Engineer: The target is a DUF3783 domain-containing protein from core chlorophytes: MVRIDTDSSGGLGGTTENVFGPLAVLVVGFLPEEYQAFRAMMVDIEADMVKVVPCSKALLAGSLQQAMESEYPQYEQPPLGQRRALFLSGMYGSEVVELIAAYREAGLPPCAFAAAVPNNWQRNVKELSEAVWRDHAAMMAKQQQQPGGIEDSY

The starting nanobody, numbered sequentially along its chain, is: DVQLVESGGGLVQAGGSLRLSCAASGFTIIDYITYWGRQAPGKGREWVSGISAGDDGTAYASSVKGRFTISRDNAKNTLYLQMNNLKPEDTALYYCVKVDLNLMHPTGPLRLSEYWGQGTQVTVSS

Structure prediction before any mutation:
Amino acid sequence: MVRIDTDSSGGLGGTTENVFGPLAVLVVGFLPEEYQAFRAMMVDIEADMVKVVPCSKALLAGSLQQAMESEYPQYEQPPLGQRRALFLSGMYGSEVVELIAAYREAGLPPCAFAAAVPNNWQRNVKELSEAVWRDHAAMMAKQQQQPGGIEDSY
Amino acid sequence: DVQLVESGGGLVQAGGSLRLSCAASGFTIIDYITYWGRQAPGKGREWVSGISAGDDGTAYASSVKGRFTISRDNAKNTLYLQMNNLKPEDTALYYCVKVDLNLMHPTGPLRLSEYWGQGTQVTVSS
């Protein structure tokens, strides 16, 4: 079990927890109205300094690093059937929790959540999105067998 | 084994103050992300304020920033929410949440498990 819990500077709230990568979110598989709703949510939580990168077909073909470091990303409708995922970079654990809570409150459609880490930084975005989705689906299947009262986010 | 017990709610006039407490057992509060949430009648849950593991990093919802202060007392294993300048829209059931945020290898999936208490009612009259 790994927690995101280390000393560093940067991010939304001035915590001392460790962070990895630039302050950014890669948005995979969101339709136009879903993407706009996500952008509005980020403004509502005062996270408009976080770079929001809509994942184009070109970015799917590249590395997570290339996507997160994209300078002027333009929204492009995702390929048909692309599963929804959010890759979070440069955030403290408390900021990740805030973002996930706001996502649920906004009523946005289900998606898989993942963090940028050294081990996935150079990996292909399409491959990562598929792997993260498989973990998300496996976790949903296991959750059906547990007693209620605890809510997991993916 | 994890238990969170909220207290300190009540009826207060607009502009007033309350301090909520959340006594934690079954875990050491400094080791985990914890937060306050609230739920108004007929509405969904709202994240209010959080505090990081290991230090005093804090974050606030825009609707409460400058009015509410989250803190903890590690010796008492207790989380607090100081609420000042209360408004009728602050009326809700307030609950504290323990967060177990896990980063899975090698692809980086995030798993979040939440444990929450029964809550304490805050009612703000105009």
């Amino acid at each position: 079990m790994v927690r995101i819990d280390t000393d560093s500077s940067g991010g939304l709230g001035g915590t001392t927890e460790n962070v990895f990568g630039p302050l950014a979110v890669l948005v995979v598989g969101f339709l136009p109205e879903e993407y706009q709703a996500f952008r509005a949510m980020m403004v509502d939580i005062e996270a408009d300094m976080v770079k929001v990168v809509p994942c184009s077909k070109a970015l799917l073909a590249g590395s997570l690093q290339q996507a997160m470091e994209s300078e002027y990303p333009q929204y492009e409708q995702p390929p048909l059937g692309q599963r929804r995922a959010l890759f979070l970079s440069g955030m403290y654990g408390s900021e990740v929790v805030e973002l996930i809570a706001a996502y649920r409150e906004a009523g946005l459609p289900p998606c898989a959540f993942a963090a940028a880490v050294p081990n996935n930084w150079q990996r292909n975005v399409k491959e990562l999105s598929e792997a993260v989705w498989r973990d998300h689906a496996a976790m949903m299947a296991k959750q059906q067998q547990q007693p209620g009262g605890i809510e997991d986010s993916y | 084994d994890v238990q969170l017990v909220e207290s300190g709610g009540g009826l207060v006039q607009a502009g007033g103050s309350l301090r909520l407490s959340c006594a934690a057992s079954g875990f050491t509060i400094i080791d985990y992300i914890t937060y306050w949430g609230r739920q108004a009648p007929g509405k969904g849950r709202e994240w209010v304020s959080g505090i990081s593991a290991g230090d005093d990093g804090t974050a606030y919802a825009s609707s409460v920033k400058g009015r509410f202060t989250i803190s903890r007392d590690n010796a008492k294993n207790t989380l607090y929410l100081q609420m000042n300048n209360l408004k009728p829209e602050d009326t809700a059931l307030y609950y504290c949440v323990k967060v177990d945020l896990n980063l899975m290898h090698p692809t980086g999936p995030l798993r979040l498990s939440e444990y929450w208490g029964q809550g304490t009612q805050v009612t703000v009259s105009s």

Analyst: All structures and binding outcomes here are computed predictions rather than measurements.

Engineer: What does P109F in CDR3 do?

Analyst: Predicted affinity increases greatly, making this variant the current lead. Pro109 lies against target Asp135, while Phe109 also reaches His136 and Met139 on the same helix. Binder Leu112 gains a backbone hydrogen bond with target Tyr154. The broad aromatic ring probably covers helix surface that proline cannot reach.

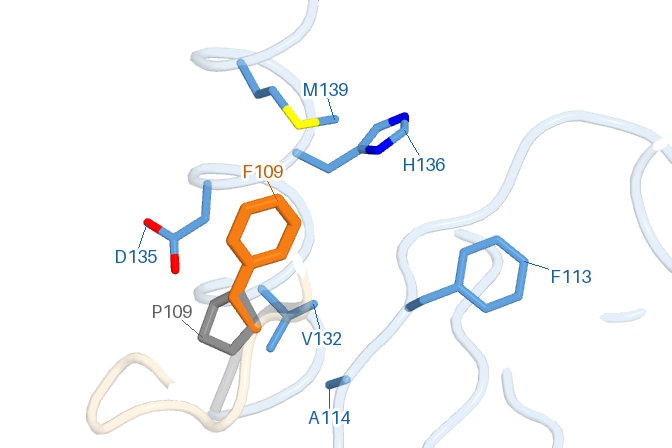
P109F near target Asp135, His136 and Met139, with the old side chain gray, the new one orange and target residues blue. Here and below, any dashes link polar atoms that lie close in one sampled model; only those that persist from model to model count as bonds in the text.

Engineer: And P106N/E114L?

Analyst: Predicted binding is reduced. Asn106 loses proline's backbone hydrogen bond to target Asn119. Leu114 meets target Tyr154 but gives up glutamate's salt bridge with target Arg104. The pose shifts, and binder Ile33 and Tyr35 leave target Val97. The lost polar links may matter, though neither swap can be singled out.

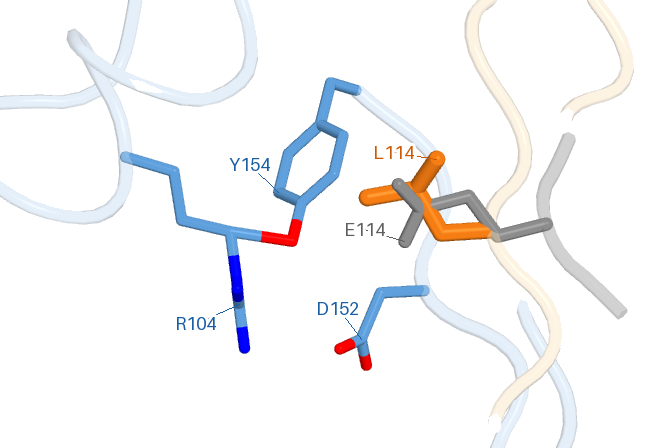
E114L beside target Arg104, Asp152 and Tyr154.

Engineer: How does M104V/F109P fare?

Analyst: Predicted affinity decreases sharply. Val104 finds target Tyr154, but restoring Pro109 abandons target His136 and Met139, and binder Leu112 leaves target Val97. Since this undoes the earlier favorable swap, losing the aromatic ring is the likely main cause.

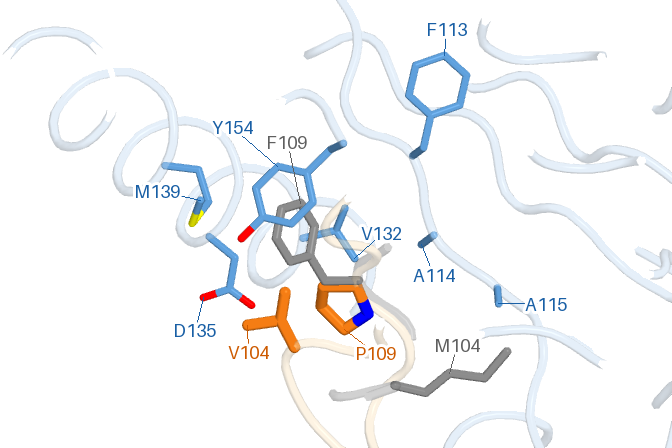
M104V/F109P with target Val132, Asp135, Met139 and Tyr154.

Engineer: What about M104G alone?

Analyst: It is expected to reduce affinity. Neither methionine nor glycine has a lasting target contact here, so direct contacts don't explain it. Binder Leu112 loses its backbone bond with target Tyr154, perhaps because glycine loosens CDR3.

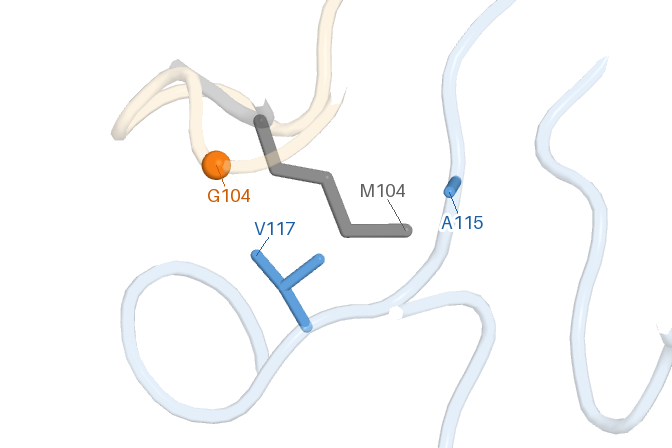
M104G near target Ala115 and Val117.

Engineer: What happens with L110P/S113L?

Analyst: Predicted binding is greatly reduced. Leu110 rests on the target strand from Phe113 to Ala115 and bonds to its backbone at Phe113. Pro110, which has no amide hydrogen, loses that bond and the alanine contacts. Binder Leu113 meets target Asp152, and the pose shifts. Broken strand pairing is a plausible cause, though both swaps could contribute.

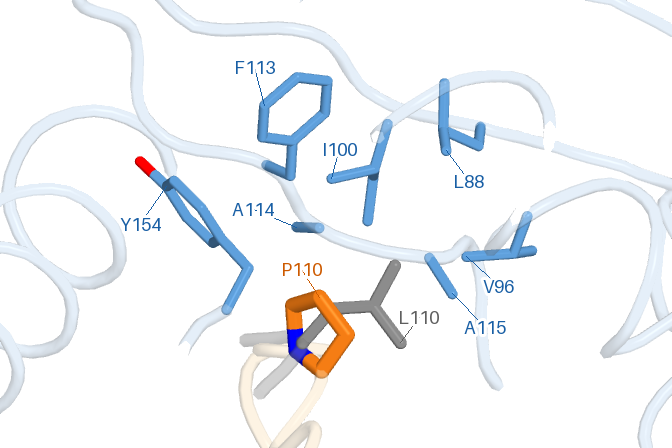
L110P beside target Phe113, Ala114, Ala115 and Tyr154.

Engineer: And L110I?

Analyst: Predicted binding is improved, and this becomes the current lead. Ile110 keeps leucine's strand contacts and backbone bond while adding target Leu88 and Val96. A side chain branched at its beta carbon favors extended backbones, which may suit this hydrophobic site beside a strand.

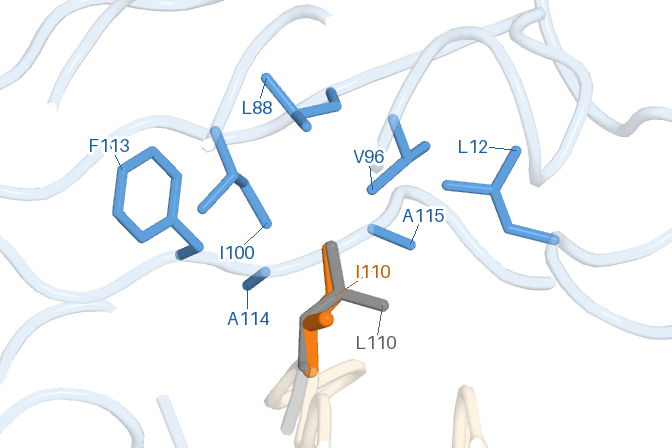
L110I among target Leu88, Val96, Phe113 and Ala115.

Engineer: What comes of L103T/Y115F?

Analyst: Predicted binding is essentially unchanged, so the current lead stays. Binder position 103 only grazes the target with either residue. Phe115 still leans on target Glu151 without tyrosine's hydrogen bond, suggesting the hydroxyl is dispensable.

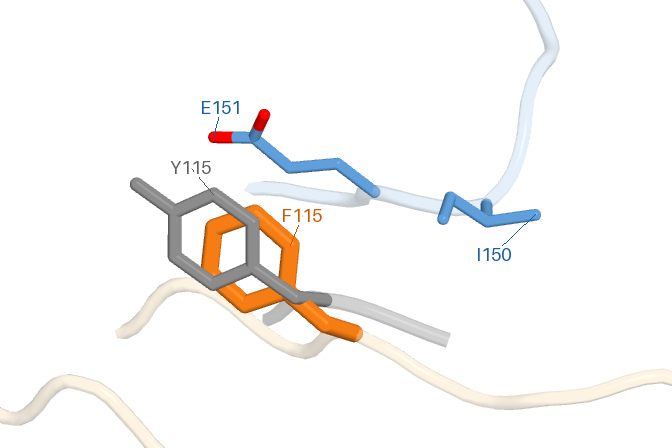
Y115F beside target Ile150 and Glu151.

Engineer: How about P106G/S113D?

Analyst: The pair is expected to enhance affinity, and both swaps join the current lead. Pro106 only brushes the target in the preceding lead, whereas Gly106 makes a backbone hydrogen bond to target Arg123. Asp113 keeps serine's bond to target Ser153. Binder Met104, His105 and Arg111 gain contacts with target Asp135, Asn119 and Met139, respectively, though binder Ser52 loses its bond to target Ser94. Removing proline may let the loop settle, but the credit cannot be divided.

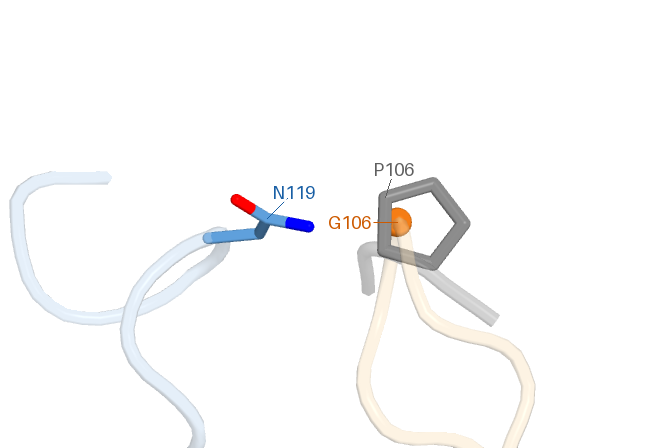
P106G near target Asn119.

Engineer: What does L101H do?

Analyst: Predicted affinity decreases steeply. Leu101 sits against Gly93 and Val96 on a target helix, while histidine turns to target Gly11 and Leu12. The pose shifts, costing binder Ile33 and Tyr35 contacts on that helix. A polar ring seems poorly suited to this nonpolar patch.

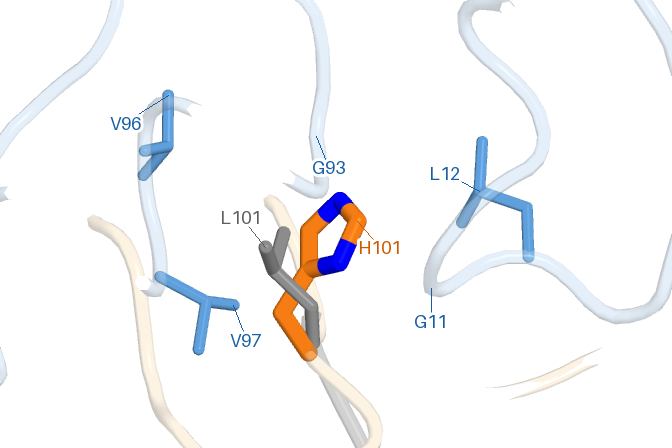
L101H with target Gly11, Leu12, Gly93 and Val96.

Engineer: And G106L/Y115F?

Analyst: Predicted affinity holds about steady, and neither swap is kept. Leu106 preserves the backbone bond to target Arg123, so that bond doesn't require glycine. The ring at binder position 115 moves from target Glu151 to Ile150.

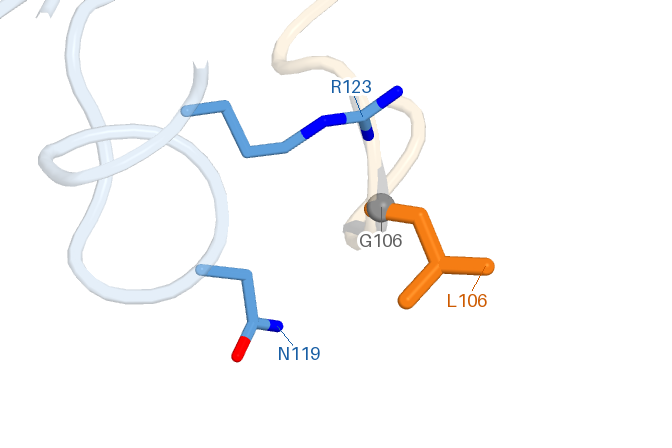
G106L near target Asn119 and Arg123.

Engineer: What about G57E in CDR2?

Analyst: Predicted binding is about the same, so the current lead stands. Neither residue engages the target consistently, which probably explains the tolerance. Binder Trp116 loses its hydrogen bond to target Asp152 at no evident cost.

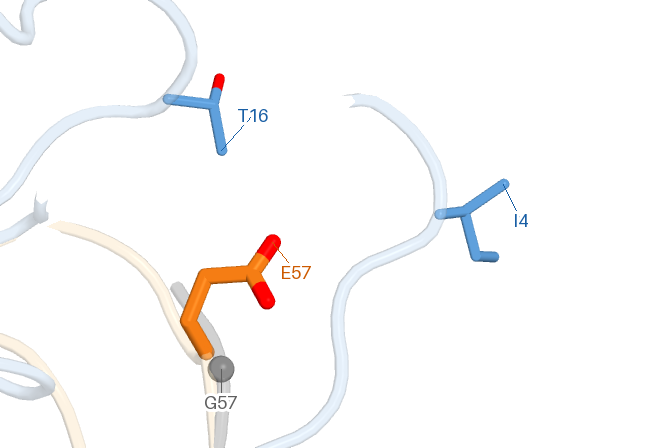
G57E with target Ile4 and Thr16.

Engineer: How does L112N turn out?

Analyst: It leaves predicted affinity roughly level and isn't carried forward. Asn112 loses leucine's packing against target Val97 and Tyr154, yet retains target Ile100 and the backbone bond with Tyr154. Binder Leu101 picks up Val97. The backbone link may matter more here than a hydrophobic side chain.

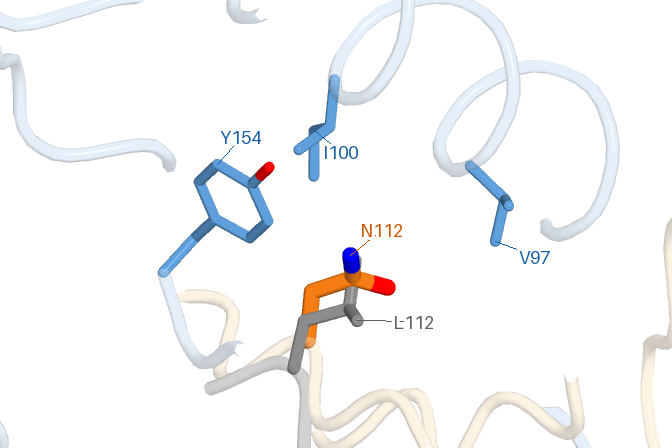
L112N beside target Val97, Ile100 and Tyr154.

Engineer: And I33V in CDR1?

Analyst: Predicted binding is strongly reduced. Valine touches target Gly93, Ser94 and Val97, just as isoleucine does. Binder Trp116 loses its bond to target Asp152, but G57E tolerates that loss, so the contacts don't explain the drop. Perhaps the shorter side chain fits less snugly.

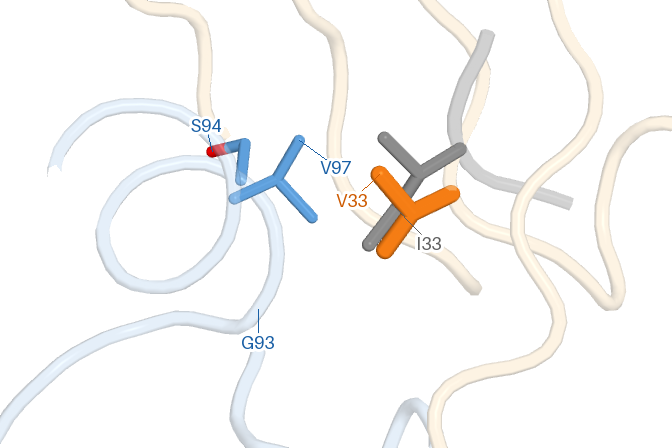
I33V against target Gly93, Ser94 and Val97.

Engineer: What follows from L112I/E114L?

Analyst: This variant is expected to reduce affinity greatly. Ile112 keeps target Val97 and Ile100 but loses Tyr154, including the backbone bond. Leu114 loses both the salt bridge with target Arg104 and the backbone bond with target Asp152. This stretch of CDR3 appears to come unpaired from the target's terminal strand. Both variants containing E114L fare worse, though neither isolates it.

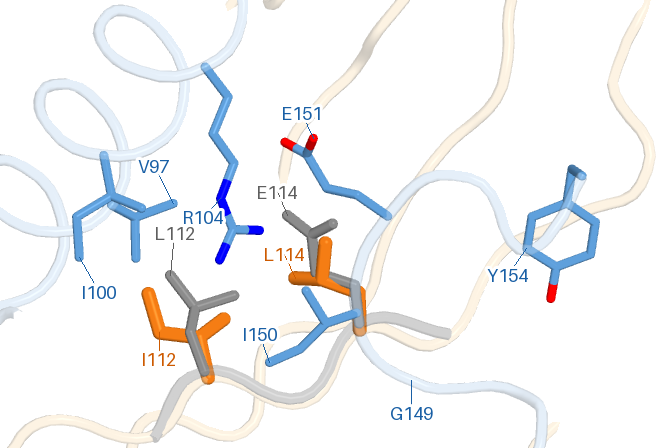
L112I/E114L with target Val97, Ile100, Arg104 and Tyr154.

Engineer: What about I33R?

Analyst: Predicted affinity decreases markedly. Arg33 forms salt bridges with target Glu98 and Glu105 and keeps Val97, but leaves Gly93 and Ser94. In the shifted pose, binder Arg45 loses its salt bridge with target Asp152, and binder Trp47 loses target Ala101 and Glu105. The new charge pairs apparently cannot make up for the disturbed fit.

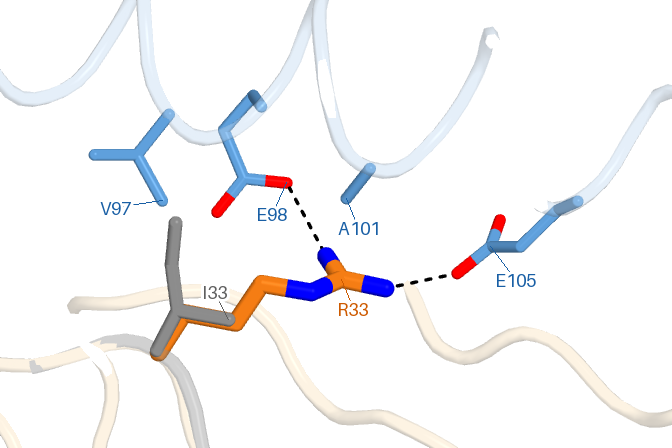
I33R near target Val97, Glu98, Ala101 and Glu105, with the old binder laid onto the new pose.

Engineer: How does I110V compare?

Analyst: Predicted binding is effectively unchanged, and Ile110 stays. Valine keeps the strand contacts and the backbone bond with target Phe113 but misses target Val96. That suggests isoleucine's advantage over leucine owes more to beta branching than to reaching Val96.

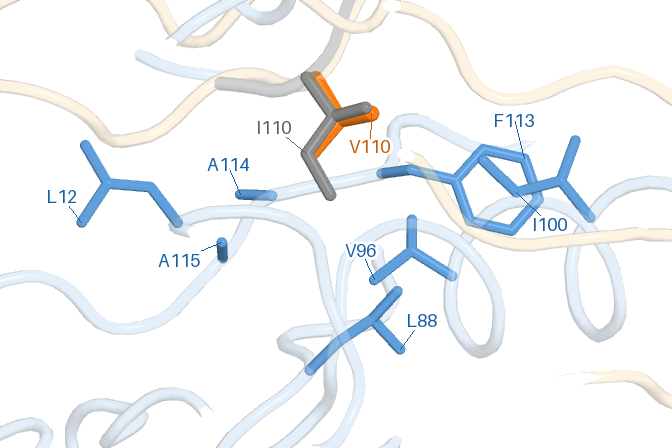
I110V among target Val96, Phe113, Ala114 and Ala115.

Engineer: And F109G?

Analyst: Predicted affinity decreases. Gly109 loses the packing against target Asp135, His136 and Met139 and merely skims target Phe113 and Ala114. Binder Tyr115 and Trp116 also lose contacts. This again suggests that the helix rewards a large ring.

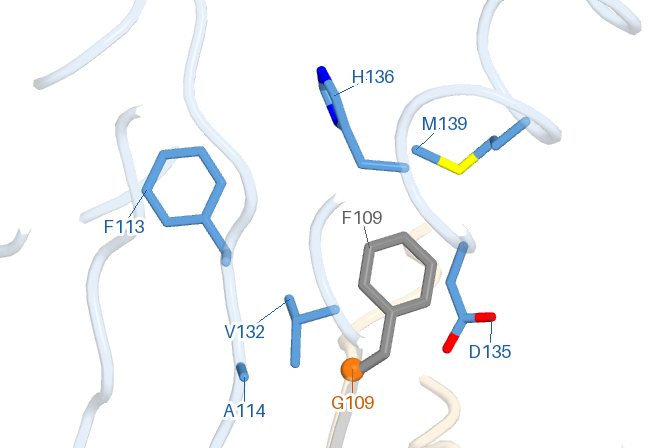
F109G near target Phe113, Asp135, His136 and Met139.

Engineer: Which design is best overall?

Analyst: The variant carrying P106G/P109F/L110I/S113D, which has a confidently modelled interface and far higher predicted affinity than the start: DVQLVESGGGLVQAGGSLRLSCAASGFTIIDYITYWGRQAPGKGREWVSGISAGDDGTAYASSVKGRFTISRDNAKNTLYLQMNNLKPEDTALYYCVKVDLNLMHGTGFIRLDEYWGQGTQVTVSS

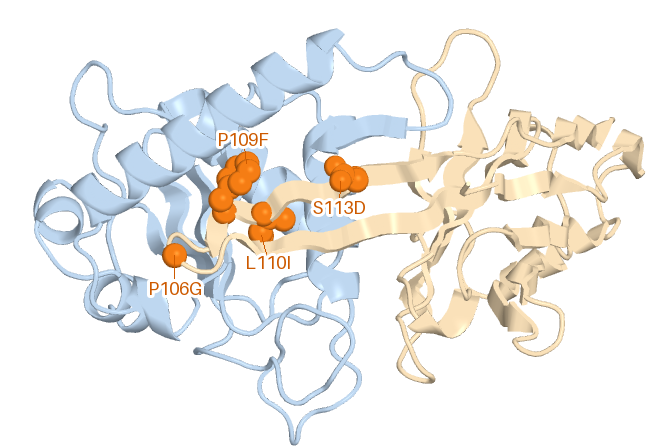
The whole final complex, with the target pale blue, the binder pale orange and side chains that differ from the start as orange spheres.

Engineer: What does this target want from a binder?

Analyst: The predictions favor a CDR3 that pairs with target strands while nonpolar side chains cover the neighboring helices. That means binder Phe109 against target Asp135, His136 and Met139, and isoleucine or valine at binder position 110 beside target Phe113. Binder Ile33 and Leu101 cover the target helix from Gly93 to Val97.

They also favor backbone bonds from binder positions 112 and 114 to target Tyr154 and Asp152, probably with Glu114 facing target Arg104. Binder Gly106 and Asp113 are favored as a pair, while positions 57, 103, 106 and 115 tolerate some variation, as does 112 when its backbone bond survives.

They disfavor shortening or charging Ile33, histidine at 101, glycine at 104, removing the aromatic ring at 109 and probably proline at 110. New salt bridges are a poor trade when they come with a shifted pose and lost packing.